# Side-chain swaps in a minibinder against Gp32

The target is Gp32 from Autographiviridae, possibly a single domain of that protein.

Target sequence: MQLNLIDEEYHEFRSAFHNEPYENELKELADLVYVCFQYAENMEWDLEEALDRVHKSNMSKLGLDGTPIRRVDGKVLKGPNYQPPVLNDLINP

Starting minibinder sequence: MASPVADALNRHHAALKQAVRAAREISRLERRLRASGSPRERERIRRALRRANRAMMEGLEEVLRVFRNGGLTDDEIRVALTAD

All structures and changes in binding described here are computed predictions, not measurements.

## N to R at position 53

Swapping N for R at position 53, in the binder's second helix, leaves predicted binding essentially unchanged. Neither side chain keeps a steady contact with the target, so the added positive charge has no lasting partner. The starting sequence remains the incumbent, the best design so far.

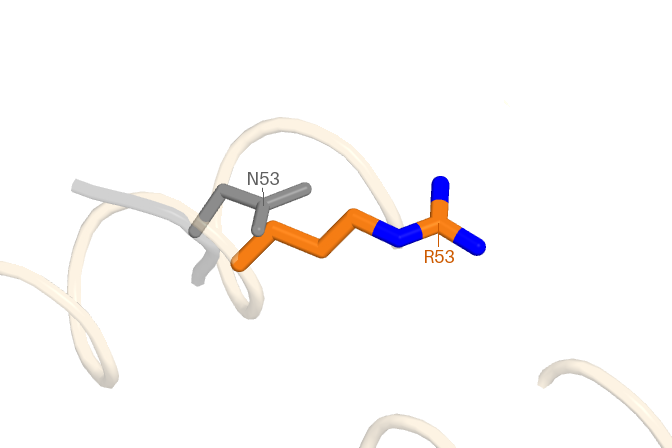
N to R at binder position 53, with the old side chain gray and the new one orange; target residues, blue in these close-ups, are too distant to be drawn here. These views use one predicted model apiece and draw its polar contacts as dashes; the text follows the consensus of the predictions, so the two can differ.

## A to K at position 19, L to D at position 64

With K at position 19 and D at position 64, the modelled interaction gets weaker. In the incumbent, A19 on the first helix grazes target F37, while L64 on the second rests against target L29. The new design cannot be placed reliably. Both swaps bring charge toward nonpolar surface, a plausible cause, and neither is kept.

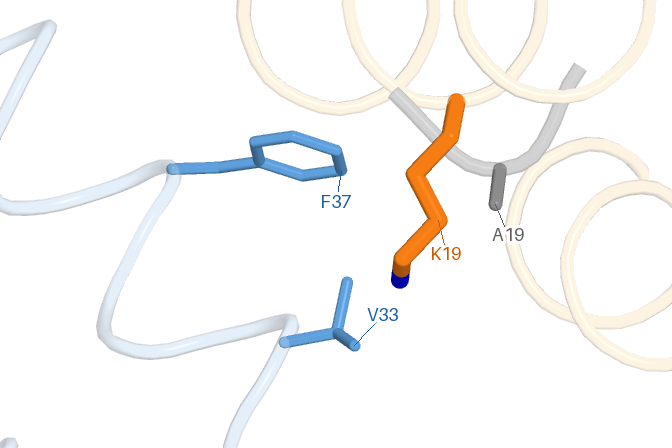
A to K at binder position 19, with target V33 and F37.

## S to T at position 27, D to N at position 84

Introducing T at position 27 and N at position 84 makes little difference to predicted binding. The binder's first helix loses the hydrogen bond from S27 to target Q38, while N84, at the end of the chain, gains a contact with target K78. These changes may be minor or may offset each other. The incumbent stands.

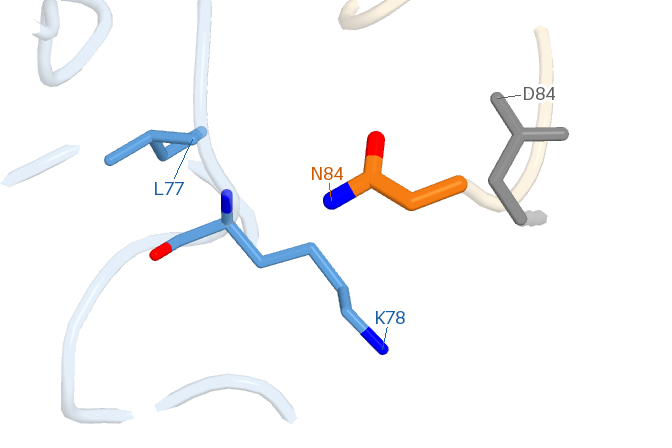
D to N at binder position 84, with target L77 and K78.

## S to A at position 3, L to R at position 60

A at position 3 together with R at position 60 is predicted to diminish binding, and both are discarded. The binder's S3, in the opening loop, hydrogen-bonds to the backbone of target G66, and its L60, in the second helix, sits against target A30 and V33. After the swaps, the binding arrangement is uncertain. Losing the hydroxyl could matter, as could forcing a charge into a hydrophobic patch.

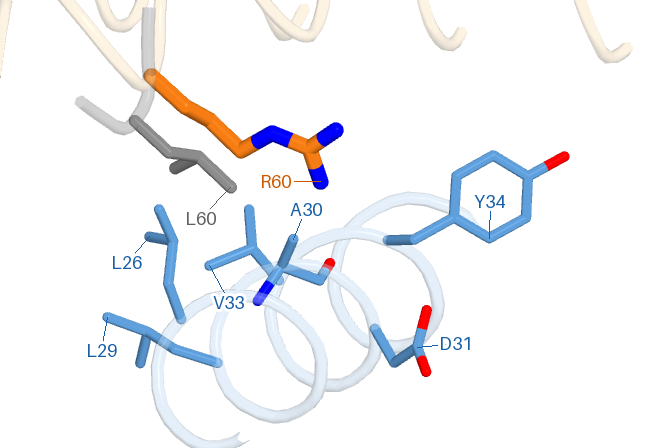
L to R at binder position 60, with target L26, L29, A30, D31, V33 and Y34.

## I to L at position 26, L to F at position 64

The modelled interaction holds steady with L at position 26 and F at position 64. The binder's new leucine meets target Y34 as the isoleucine does, and its phenylalanine reaches target L26 as well as L29. Both sites appear to tolerate another hydrophobic shape, but the extra contact brings no clear advantage, and the incumbent is retained.

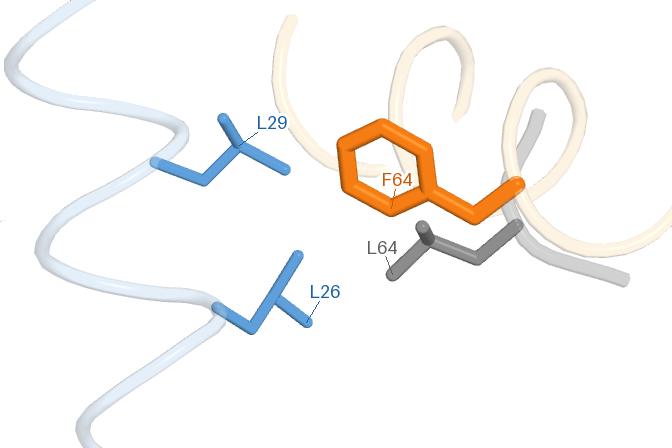
L to F at binder position 64, with target L26 and L29.

## S to R at position 3, R to K at position 78

Placing R at position 3 and K at position 78 has no appreciable effect on predicted binding. The binder's R3 gives up the hydrogen bond to target G66 and only brushes D65 and G66, while binder A6 comes against G66. Position 78, in the third helix, has no lasting contact either way. The swaps are not adopted, but the serine looks dispensable, which points toward R60 as the earlier problem.

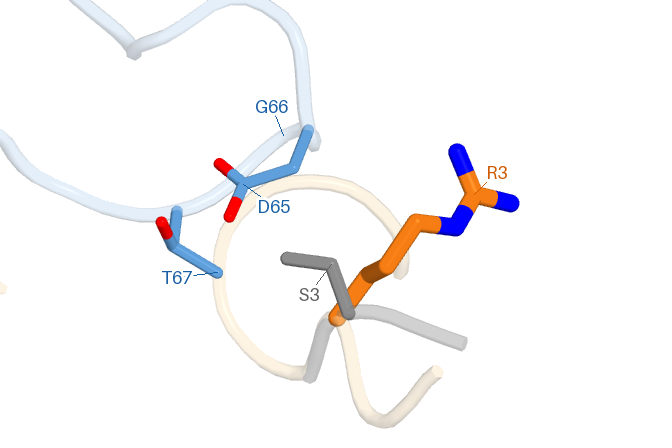
S to R at binder position 3, with target D65, G66 and T67.

## L to D at position 9, L to F at position 64

When D at position 9 accompanies F at position 64, the modelled interaction gets much weaker. The incumbent's L9, in the first helix, lies against target N58 and M59, and its L64 against target L29. The new design has no dependable placement and is dropped. Since F64 is tolerated in another pairing, the likelier cause is D9, whose carboxylate would be costly to bury beside a methionine.

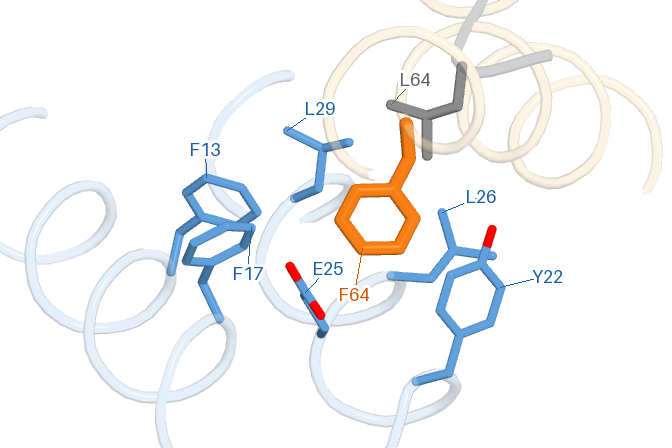
L to F at binder position 64, with target F13, F17, Y22, E25, L26 and L29.

## L to V at positions 16 and 60

Shortening L to V at both positions 16 and 60 is predicted to diminish binding. The binder's V16 still touches target L51, while V60 keeps target V33 but trades A30 for L29. A new salt bridge from binder D84 to target K78 does not compensate. Valine may fill these spaces less well, and it favors helices less than leucine does. Both leucines stay.

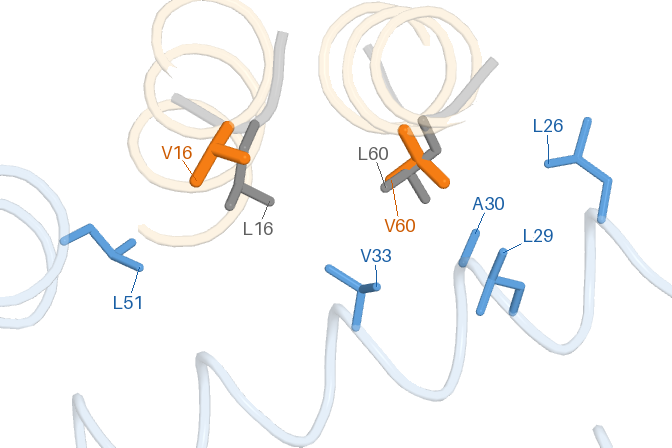
L to V at binder positions 60 and 16, with target L26, L29, A30, V33 and L51.

## H to F at position 13, T to G at position 82

The modelled interaction weakens with F at position 13 and G at position 82. On the binder's first helix, F13 keeps contact with target D52 and H55 and adds L51, but cannot reproduce the histidine's hydrogen bond to D52. Position 82, in the closing loop, skims target N58 and K61 either way, and binder L9 loses target N58. The missing hydrogen bond or a looser tail could be responsible. Neither swap is kept.

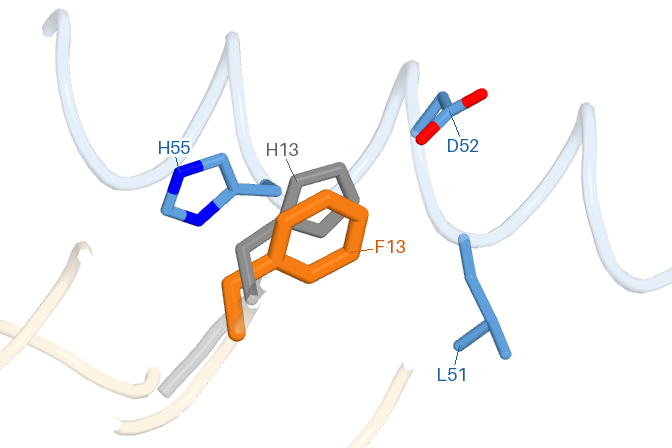
H to F at binder position 13, with target L51, D52 and H55.

## K to F at position 17, S to Q at position 27

F at position 17 combined with Q at position 27 is predicted to diminish binding, so the incumbent stays. Its K17 forms salt bridges with target E48 and D52, and its S27 bonds to target Q38. The altered binder's position is too uncertain to assign contacts. Removing a positive charge from between two acids is a plausible cause, although the glutamine may contribute.

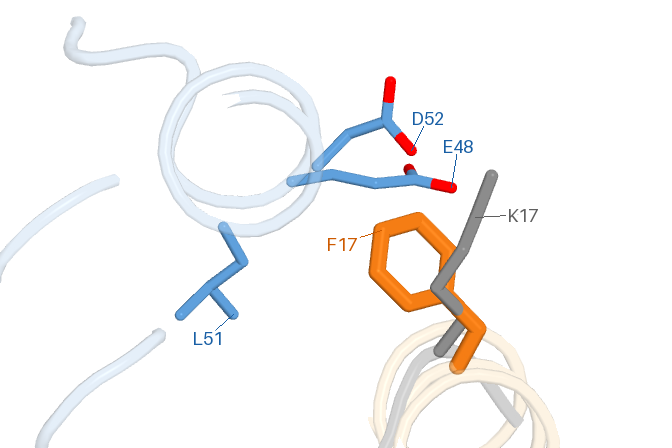
K to F at binder position 17, with target E48, L51 and D52.

## A to L at position 80

Swapping A for L at position 80 is predicted to boost binding. In the binder's third helix, alanine only just reaches target N58. Leucine nestles against target K61, L62 and V76, and its backbone hydrogen-bonds to N58. Binder D75 also engages target V76, including its backbone, and binder D84 meets target K78, though binder L9 loses N58. The larger side chain seems to fill an unused hydrophobic space. This design becomes the incumbent.

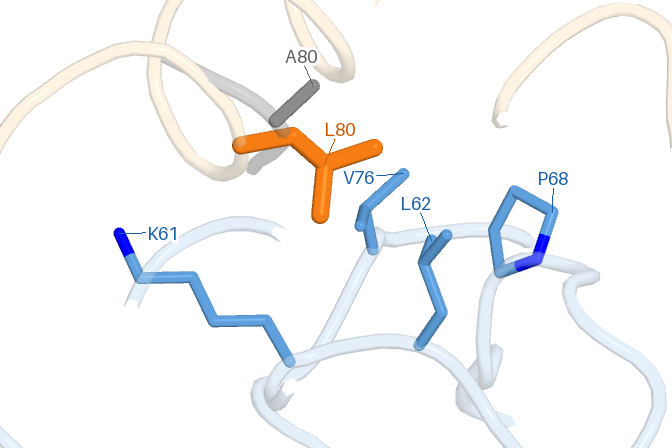
A to L at binder position 80, with target K61, L62, P68 and V76.

## A to G at position 15, I to M at position 26

With G at position 15 and M at position 26, the modelled interaction gets stronger. Position 15 has no steady target contact before or after, and M26 touches target Y34 more lightly than isoleucine does, so the local contacts do not explain the gain. Elsewhere, binder A23 meets Y34 and binder R24 pairs with target D46, while binder L16 leaves target L51. The first helix may have settled differently. Both swaps join L80 in the incumbent.

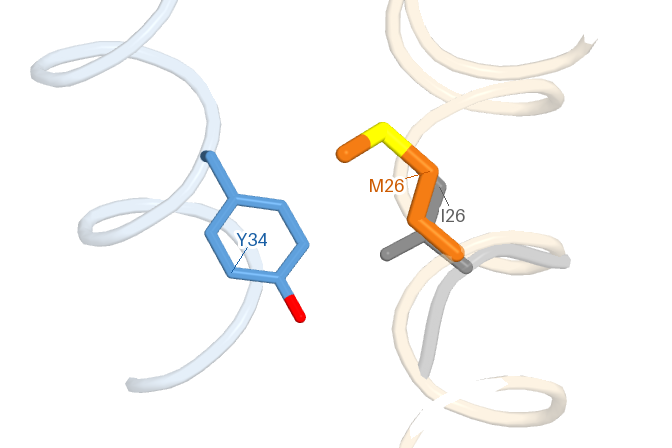
I to M at binder position 26, with target Y34.

## H to Y at position 13

Changing H to Y at position 13 is predicted to diminish binding. Tyrosine preserves the hydrogen bond to target D52 and the contact with H55, and adds L51. Binder N10 and L16 gain contacts too. However, binder K17 loses its salt bridge to D52 and its packing against target E48, and binder A23 leaves target Y34. The larger ring may disturb the neighboring lysine. Histidine stays.

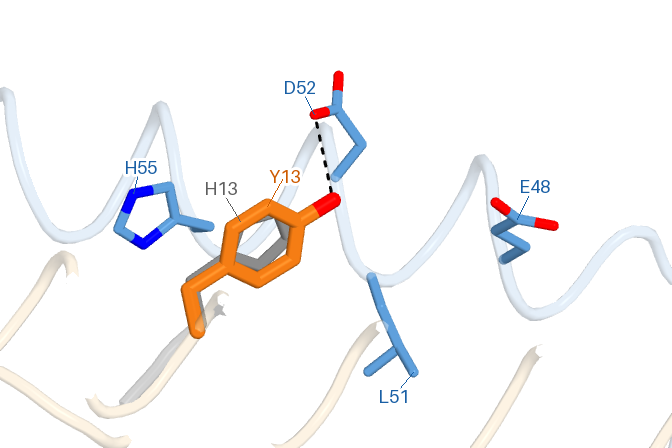
H to Y at binder position 13, with target E48, L51, D52 and H55.

## N to R at position 53, M to L at position 56

R at position 53 paired with L at position 56 strengthens the modelled interaction, and both enter the incumbent. On the binder's second helix, R53 now forms a salt bridge with target D31, while L56 keeps the methionine's contact with target A30 but not Y34. Binder S27 gains a hydrogen bond to target E41, and binder S3 and L9 regain contacts, though binder R24 loses target D46. Because R53 alone is neutral in the starting sequence, any benefit from it may depend on L56 or the intervening swaps.

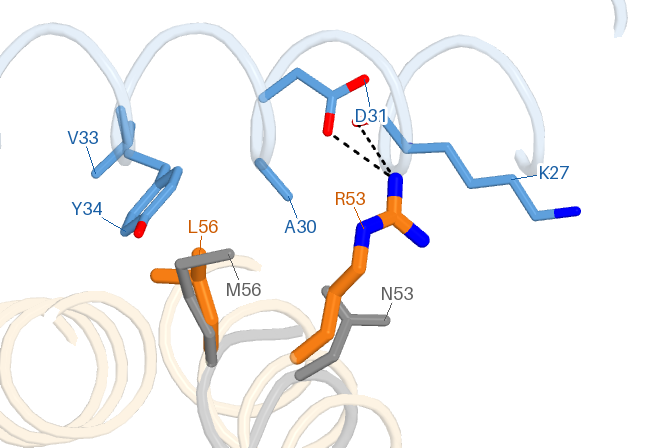
M to L at binder position 56 and N to R at 53, with target K27, A30, D31, V33 and Y34.

## V to T at position 5, H to Y at position 13

Predicted binding stays about level with T at position 5 and Y at position 13. Near the start of the binder's first helix, threonine keeps valine's contact with target P68. Binder Y13 again bonds to target D52 and touches L51 and H55, while binder K17 loses both salt bridges. The contacts do not explain why there is no net cost this time. The incumbent is unchanged.

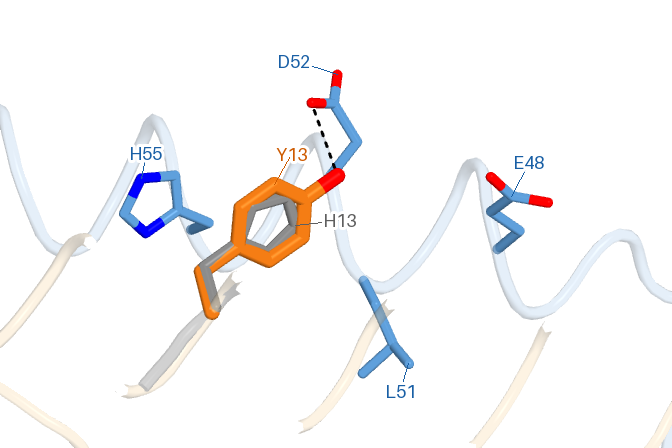
H to Y at binder position 13, with target E48, L51, D52 and H55.

## L to D at position 80, L to T at position 81

The modelled interaction gets weaker with D at position 80 and T at position 81. The binder's D80 abandons target K61, L62 and V76 and only grazes target Y82 and P84, while position 81 loses its faint contact with target N58. The third helix appears to shift: binder D75 and R78 form backbone hydrogen bonds with target K61 in place of binder V79. Losing the hydrophobic anchor at position 80 is the likeliest cause. Both swaps are discarded.

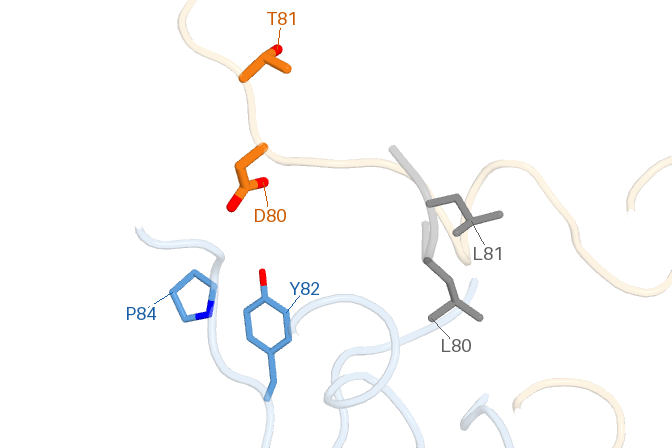
L to D at binder position 80 and L to T at 81, with the old binder laid onto the new pose and target Y82 and P84 drawn.

## V to T at position 5, E to D at position 30

T at position 5 with D at position 30 leaves the modelled interaction about as strong as the incumbent's. Binder T5 again meets target P68. In the first helix, binder D30 keeps the glutamate's hydrogen bond to target Y34 but no longer lies against it. With the main contacts preserved and nothing gained, neither swap is carried forward.

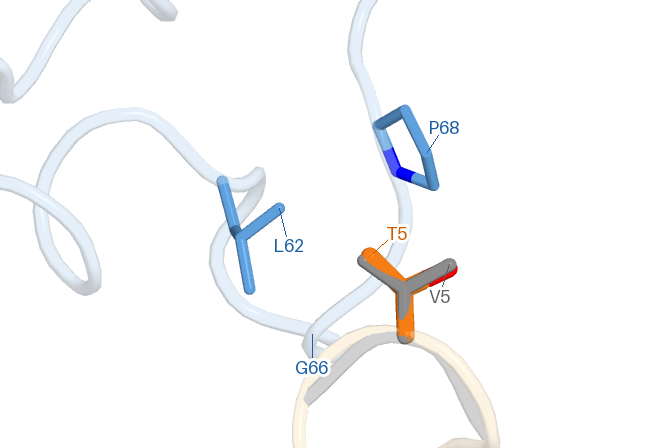
V to T at binder position 5, with target L62, G66 and P68.

## E to D at position 30

On its own, E to D at position 30 scarcely alters predicted binding. The shorter acid still hydrogen-bonds to target Y34, suggesting that the glutamate's extra packing adds little. Comparison with the previous design also implies that T5 is close to neutral. The incumbent keeps E30.

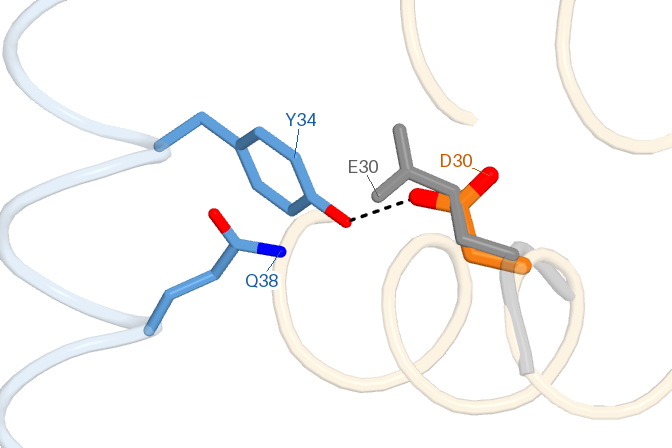
E to D at binder position 30, with target Y34 and Q38.

## The resulting design

The best design overall carries A to G at position 15, I to M at 26, N to R at 53, M to L at 56 and A to L at 80. Its modelled interaction is much stronger than that of the starting minibinder, and its interface is predicted with confidence.

Final sequence: MASPVADALNRHHAGLKQAVRAAREMSRLERRLRASGSPRERERIRRALRRARRALMEGLEEVLRVFRNGGLTDDEIRVLLTAD

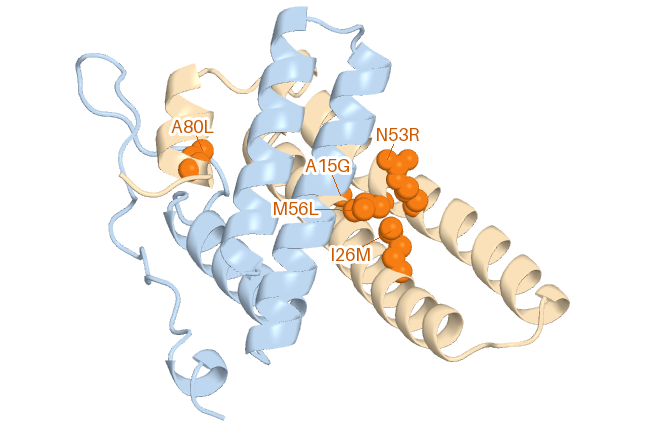
The final complex, with the target pale blue, the binder pale orange and the side chains that differ from the start as orange spheres.

## What the predictions favor against Gp32

The predictions favor hydrophobic anchors on all three binder helices. The clearest is L80, against target K61, L62 and V76, the only swap to improve predicted binding by itself. Binder L9 covers target N58, M59 and L62, while binder L56, M57, L60 and L64 cover the target's nonpolar face from L26 to V33. Binder V20 and A23 lie against target F37.

Around these anchors, the models favor positive side chains opposite target acids: K17 with E48 and D52, R21 and R24 with E48, R31 with E41, and R53 with D31. Binder position 13 is best left as histidine, which bonds to target D52 and coexists with the K17 salt bridges. Positions 3, 5 and 30 are more forgiving, and position 64 accepts a larger hydrophobic residue.

The changes to avoid are charges at binder positions 9, 19, 60, 64 or 80, shortening both leucines at 16 and 60, and an aromatic residue in place of K17. These cautions are inferred from paired swaps, but together they favor hydrophobic side chains that fill the target's nonpolar patches, with charges reserved for places where an opposite charge is within reach.